# Designing a minibinder for 5-hydroxymethyl-dUMP N-hydrolase

Target sequence: MNIYFCGSIRGGRQDVVIYQTIVKKLQQYGNVLTEHVSYDSLSDKGEDKDGDKAIHDRDVQWLTMSDVIVAEVTQPSLGVGYELGRAVAMNKRILCLFRPFSGKVLSAMIRGASAKPLFQVQDYKEDEVENILEEYFETLTKN

Starting binder: SRMTASQVHLRMWRLVMAGQTEAAIQLGKDNLAEVEAEGKEKDDLEEFELLAVESYVNFLESQ

Predicted structure:
Amino acid sequence: MNIYFCGSIRGGRQDVVIYQTIVKKLQQYGNVLTEHVSYDSLSDKGEDKDGDKAIHDRDVQWLTMSDVIVAEVTQPSLGVGYELGRAVAMNKRILCLFRPFSGKVLSAMIRGASAKPLFQVQDYKEDEVENILEEYFETLTKN
Amino acid sequence: SRMTASQVHLRMWRLVMAGQTEAAIQLGKDNLAEVEAEGKEKDDLEEFELLAVESYVNFLESQ
Repeated sequence: MNIYFCGSIRGGRQDVVIYQTIVKKLQQYGNVLTEHVSYDSLSDKGEDKDGDKAIHDRDVQWLTMSDVIVAEVTQPSLGVGYELGRAVAMNKRILCLFRPFSGKVLSAMIRGASAKPLFQVQDYKEDEVENILEEYFETLTKN
Repeated sequence: SRMTASQVHLRMWRLVMAGQTEAAIQLGKDNLAEVEAEGKEKDDLEEFELLAVESYVNFLESQ
């Protein structure tokens, strides 16, 4: 089973720590392809002319190769939203993880896209995330 | 200075697209080993980026 994980790093240090926890847990269920989503372009005129295209094409390829997409959606992100839209169009199985006590409000575009079994939005607290993932993947592999 | 884990990760992907999967695996492993040998404290972002490189090495080796 191939799993793609994405989440925005713009929310600061706490986001990155929980992303590591999620990725390490996901590794128990399959091969994980992952990248933090940054809005910093590499195509600024001195560094890497093809870098932005490479990032885009790599991530789209990894979405295509993956059986399950797991997105941490607490931090608003155009990049994560774009990847989710592509994944929906590919009929991928998607789990969105949102922290309701973060002070953030989840976009209606993501929460309103919830349609089991293929698109699930799951509110969580950090100390619950491993059990939530365990239950999700147990249900997935039994069906 | 040395490439960041994020730069290594993208370089690995470019090697794979060029048909050089074993070179990509070695690049990722070399990066992970170099960072470990340095023994420096890593911030949380660098740790995540290194986890992403390690995960990609594991993926490539499983193919």

All structures here are predicted, and every verdict on binding comes from scoring those models, not from measurement.

## 1. What does H9Q do?

Predicted affinity increases, making this the best design so far. The binder's His9 rests against the target's Trp62, whereas Gln9 hydrogen-bonds to the backbone of target Thr34. The flexible amide probably finds a polar partner more easily than the ring does.

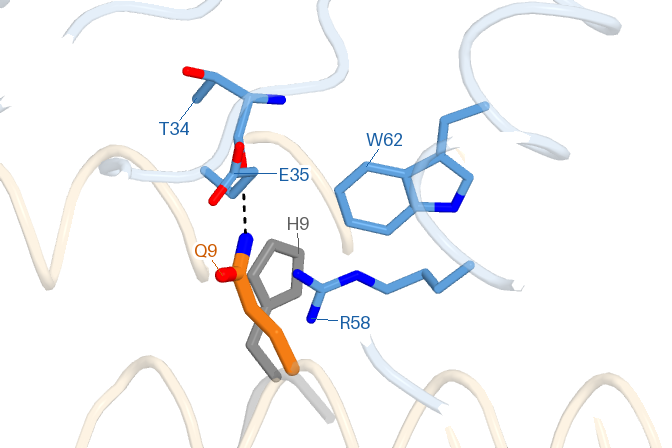
H9Q near target Thr34, Arg58 and Trp62, with the old side chain gray, the new one orange and target residues blue. In every panel, a dashed line is a polar contact in that particular model; a bond that most other predictions lack is treated as absent in the text.

## 2. How does L45A/F59D fare?

It is far inferior by the score and is dropped. Binder Leu45 only grazes the target, but Phe59 lies against target Asn2, Leu33 and Met65. The variant has no reliable pose, so its contacts are unknown, though a charge on that largely nonpolar patch is a plausible cause.

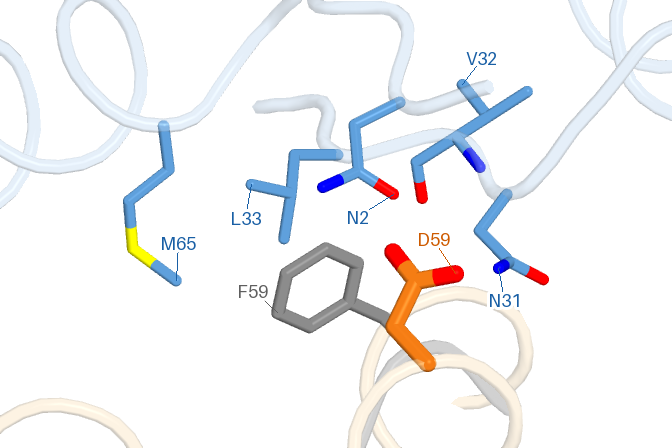
F59D, laid onto the earlier design's pose, near target Asn2, Leu33 and Met65.

## 3. What comes of Q9H/F59I?

Predicted affinity decreases sharply, and neither change stays. Restoring binder His9 forfeits the bond to target Thr34. Ile59 meets target Asn31, Val32 and Leu33 but lacks the ring's contacts with Asn2 and Met65. Both losses may matter.

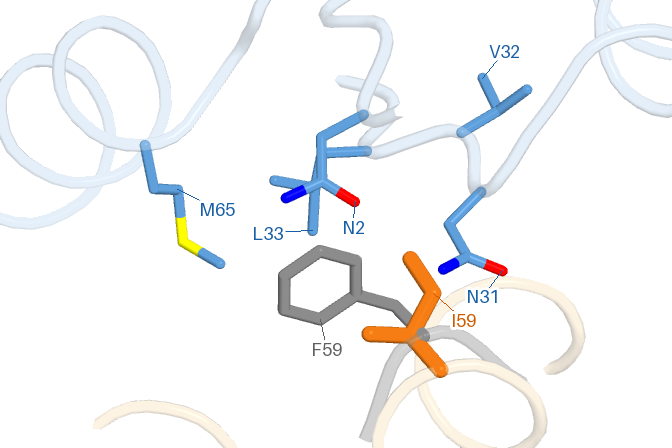
F59I near target Asn31, Val32, Leu33 and Met65.

## 4. What happens with E49R/Q63M?

This design is inferior by the score and is set aside. Binder Arg49 leans on target His36 as Glu49 does, while Met63 loses Gln63's faint contact with target Asn2 and Asn31. The charge reversal may be unwelcome, but the contacts offer no clear explanation.

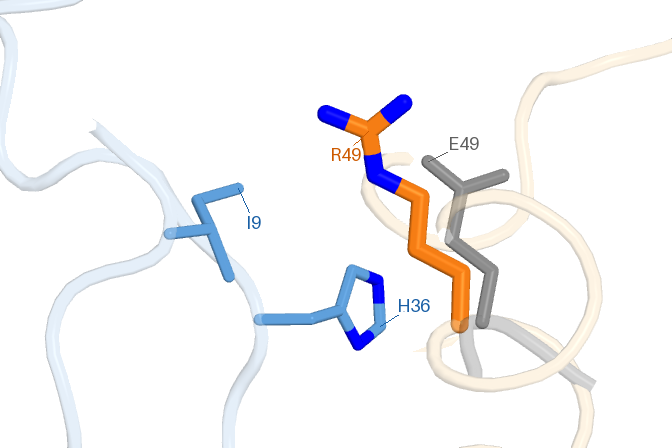
E49R near target Ile9 and His36.

## 5. Where does L10E/M17A/Q63L lead?

Predicted affinity decreases greatly, so all three are discarded. Binder Glu10 trades leucine's packing against target Ala54 and Ile55 for a salt bridge to Arg58, and binder Arg14 loses its bridge to target Asp48. Binder positions 17 and 63 lose light contacts. The new ion pair apparently cannot cover these losses.

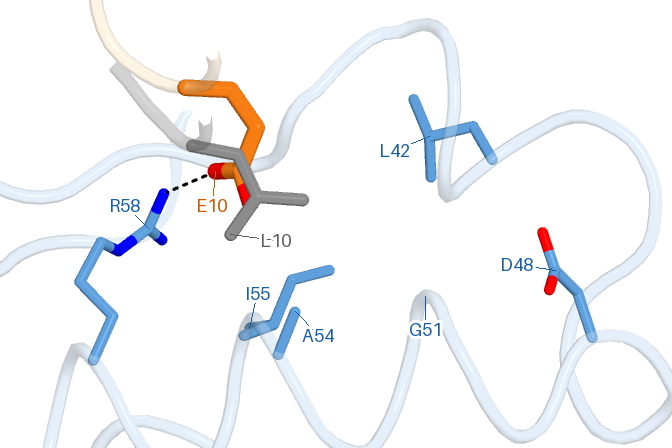
L10E near target Asp48, Ala54, Ile55 and Arg58.

## 6. How does L51I/Y56F/F59L compare?

By the score it is far inferior, and H9Q alone remains the best design so far. In that design, binder Leu51 meets target Val23 and Lys24, Tyr56 meets Leu33 and Trp62, and Phe59 also shares Leu33. The variant cannot be placed with confidence. All three replacements are hydrophobic, so shape or the tyrosine hydroxyl may matter.

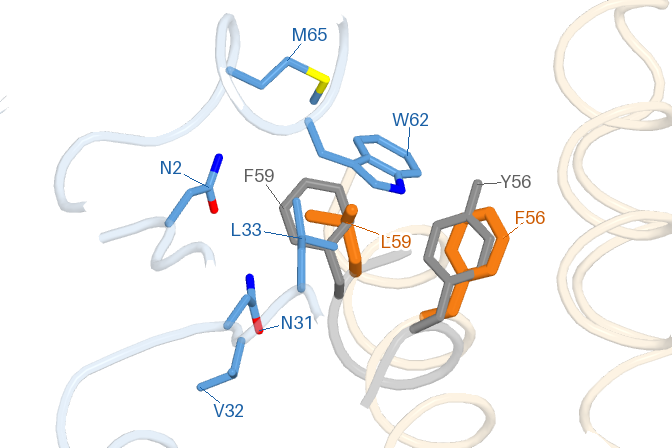
F59L and Y56F near target Leu33, Trp62 and Met65.

## 7. What follows from L10S/R14Y/L51A?

Predicted affinity decreases steeply, and none is kept. Binder Ser10 hydrogen-bonds to target Arg58 instead of covering Ala54 and Ile55. Binder Tyr14 touches target Ala54 but cannot replace the salt bridge to Asp48, and Ala51 no longer reaches target Val23 or Lys24. With three anchors altered, no single change can be blamed.

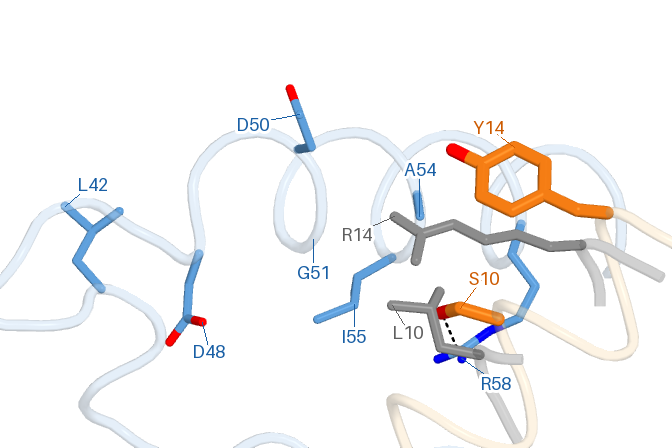
L10S and R14Y near target Asp48, Ala54, Ile55 and Arg58.

## 8. What is the effect of L10Y?

The design is inferior by the score, so binder Leu10 stays. Tyrosine retains contact with target Ala54 but loses Ile55, suggesting that covering this nonpolar pair matters more than size alone.

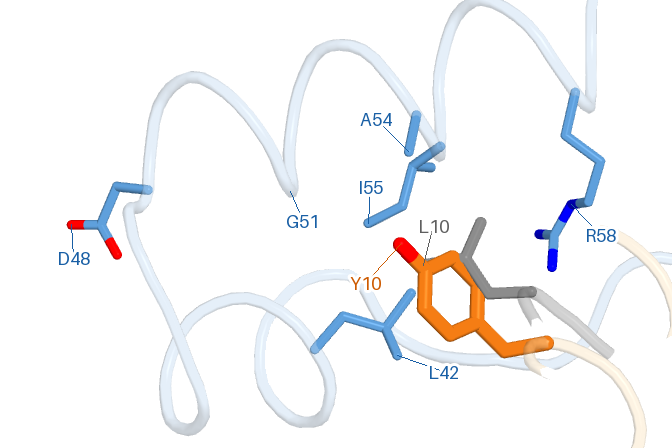
L10Y near target Ala54 and Ile55.

## 9. And what of L10W?

Predicted affinity is essentially unchanged, and the change is not adopted. Unlike tyrosine, binder Trp10 holds both target Ala54 and Ile55, which may be why it is tolerated. Also reaching target Leu42 and Arg58 brings no evident benefit.

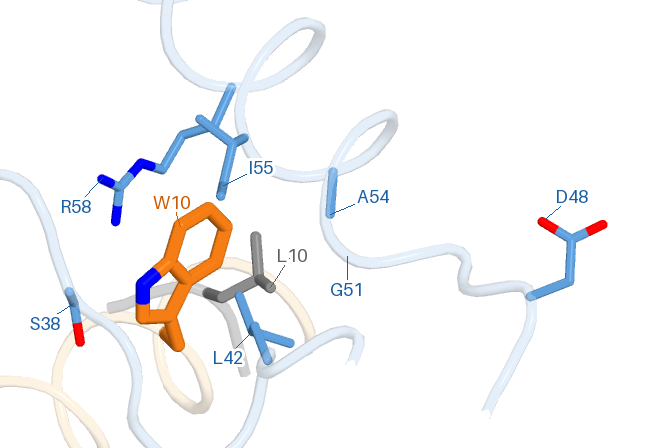
L10W near target Leu42, Ala54, Ile55 and Arg58.

## 10. What does N31H/S55N bring?

It is superior by the score, and both changes join H9Q in the best design so far. Binder Asn55 keeps serine's hydrogen bond to target Gln27, adds one to Thr34 and rests on Val32. Binder position 31 has no lasting target contact either way, so the longer amide at 55 is the likelier, though untested, explanation. Binder Gln9 also gains contacts with target Arg58 and Trp62, and binder Ser6 bonds to target His36.

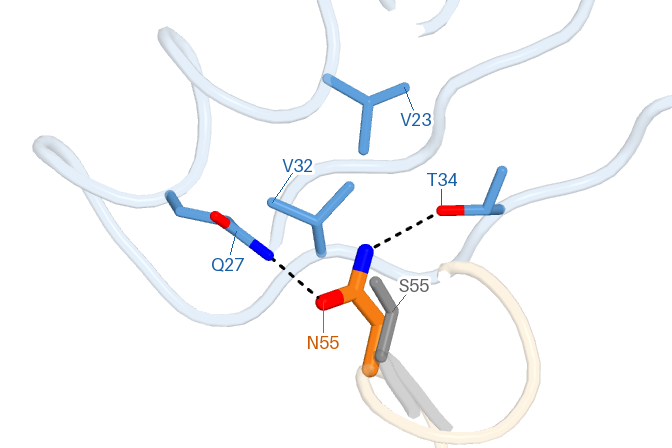
S55N near target Gln27, Val32 and Thr34.

## 11. How does M17F/E47P/L51W turn out?

Predicted affinity decreases by a wide margin, and the set is dropped. Binder Phe17 loses methionine's contact with target Gln61, and Trp51 covers target Gln20 and Val23 in place of Val23 and Lys24. Pro47 lacks glutamate's slight touch on target Gln20 and may distort the binder's third helix, where nearby Asp44 loses its hold on target Val17 and Gln20.

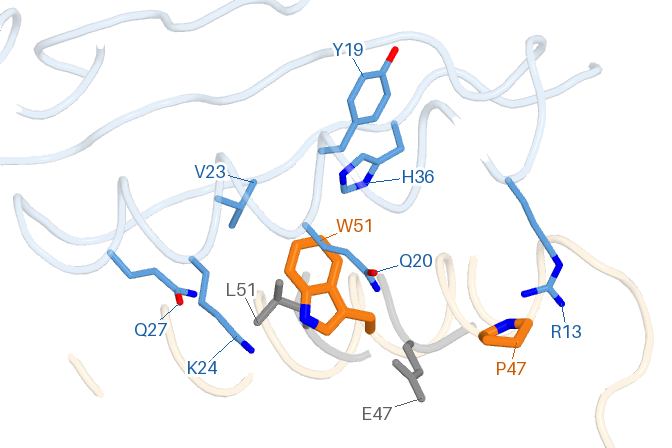
L51W and E47P near target Gln20, Val23 and Lys24.

## 12. What results from F59N/Q63N?

The pair is inferior by the score and goes no further. Binder Phe59 spans target Asn2, Asn31, Leu33 and Met65, but Asn59 retains only Leu33. Binder position 63 stays marginal, so losing the broad ring is the more probable cause.

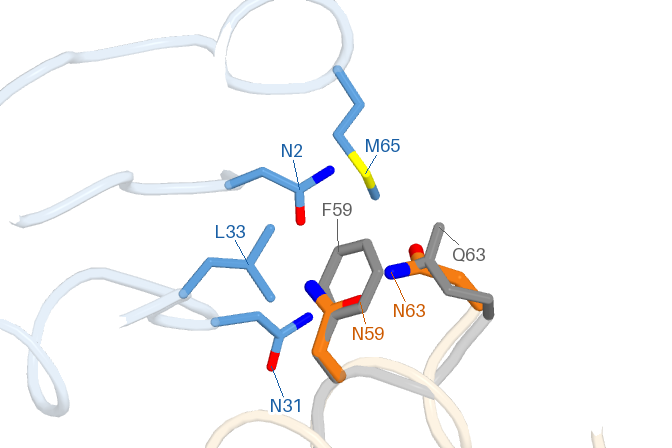
F59N and Q63N near target Asn2, Asn31, Leu33 and Met65.

## 13. What does N58R do?

The design is level by the score, so the change is not kept here. Binder Asn58 just brushes target Asn31, and arginine adds only a glancing contact with Gln27, as might be expected at the rim of an interface.

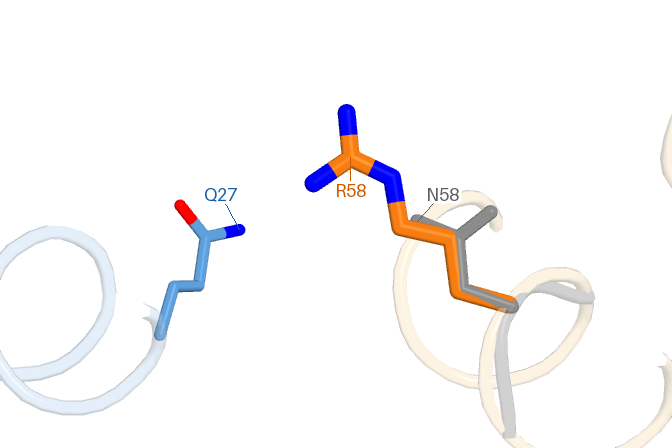
N58R near target Gln27.

## 14. How does Q26R fare?

Predicted affinity holds about steady, and binder Gln26 remains. Neither side chain makes a lasting contact from this spot on the binder's second helix, so the added charge presumably has little to act on.

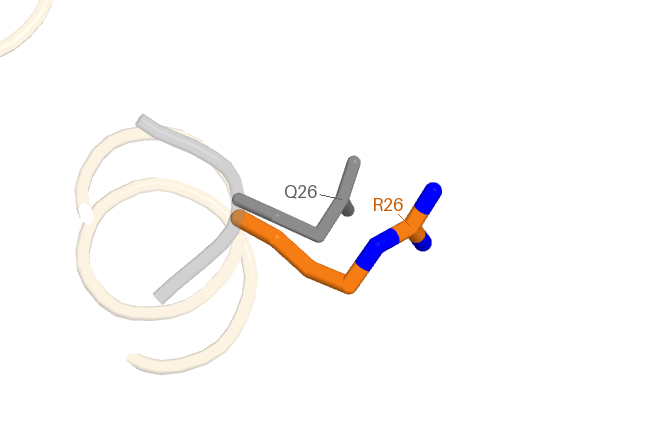
Q26R, with no target residue close enough to be drawn.

## 15. What comes of E47D/F48M/E49D?

Predicted affinity decreases, and the best design so far stands. Binder Met48 keeps most of the ring's target neighbors, including Phe5, Val16 and Tyr19, but loses Thr34. Binder Asp49 still hydrogen-bonds to target His36 but no longer packs against it, while position 47 only skims target Gln20 as before. Thinner packing may explain the decline.

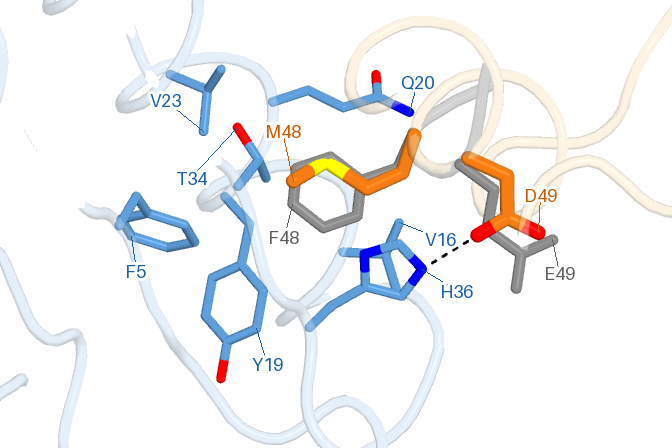
F48M and E49D near target Phe5, Tyr19, Thr34 and His36.

## 16. Where does A52N/V57I/N58R lead?

This design is superior by the score, and all three changes are carried forward. Binder Asn52 keeps alanine's packing on target Thr34 and adds a hydrogen bond to it. Binder position 57 stays clear of the target and Arg58 remains peripheral, so Asn52 is the likeliest contributor, though it is never tested alone. Several contacts with target His36 disappear as others form with Val37 and Tyr39.

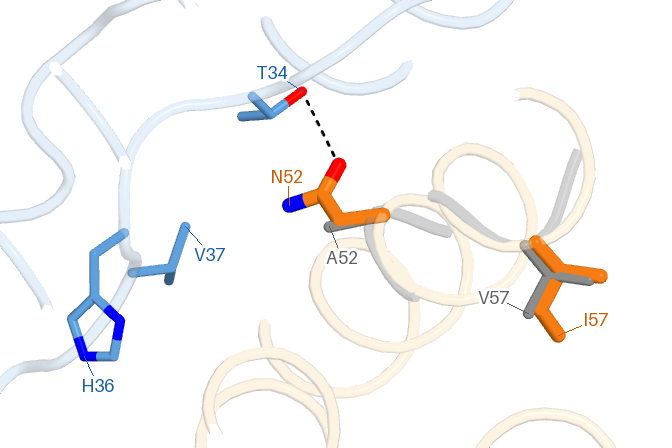
A52N and V57I with target Thr34, His36 and Val37.

## 17. What happens with Q7P/Y56E?

Predicted affinity decreases heavily, and neither is retained. Binder Glu56 gains a salt bridge to target Arg58 and a hydrogen bond to Trp62, but gives up tyrosine's contact with Leu33. Binder Gln9 loses both of those new partners. Position 7 of the binder makes no steady contact before or after, yet proline could also disturb the first helix.

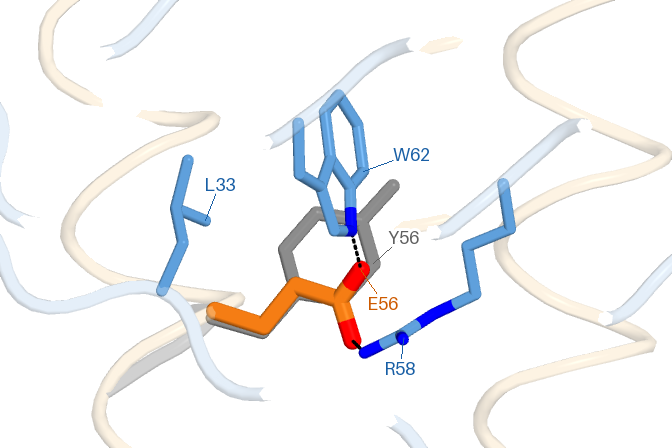
Y56E near target Leu33, Arg58 and Trp62.

## What does this target want from a binder?

The best overall is design 16, which carries H9Q/N31H/A52N/S55N/V57I/N58R and is far superior to the start by the score.

Final binder: SRMTASQVQLRMWRLVMAGQTEAAIQLGKDHLAEVEAEGKEKDDLEEFELLNVENYIRFLESQ

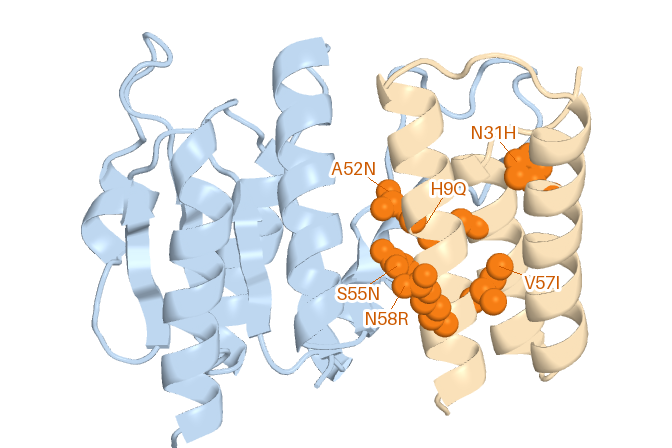
The final complex, with the target pale blue, the binder pale orange and side chains that differ from the start as orange spheres.

The predictions favor a hydrophobic core on the binder's third helix: Phe48 against target Phe5, Val16 and Tyr19, Leu51 against Val23 and Lys24, and aromatic Tyr56 and Phe59 over Leu33, Trp62 and Met65. On the first helix, position 10 needs a nonpolar side chain covering target Ala54 and Ile55. Binder Trp13, never varied, lies against target Ala54, Arg58 and Trp62.

Around this core, the models favor neutral amides that hydrogen-bond: binder Gln9 to target Arg58 in the final pose, Asn52 to Thr34 and Asn55 to Gln27. Salt bridges join binder Arg14 to target Asp48 and binder Asp44 to target Arg13. Binder positions 26 and 58 appear tolerant.

The predictions argue against replacing Phe59, exchanging hydrophobic anchors for charged or small residues even when a new polar bond forms, and placing proline in the contacting helices, although most of this evidence comes from designs with several changes at once.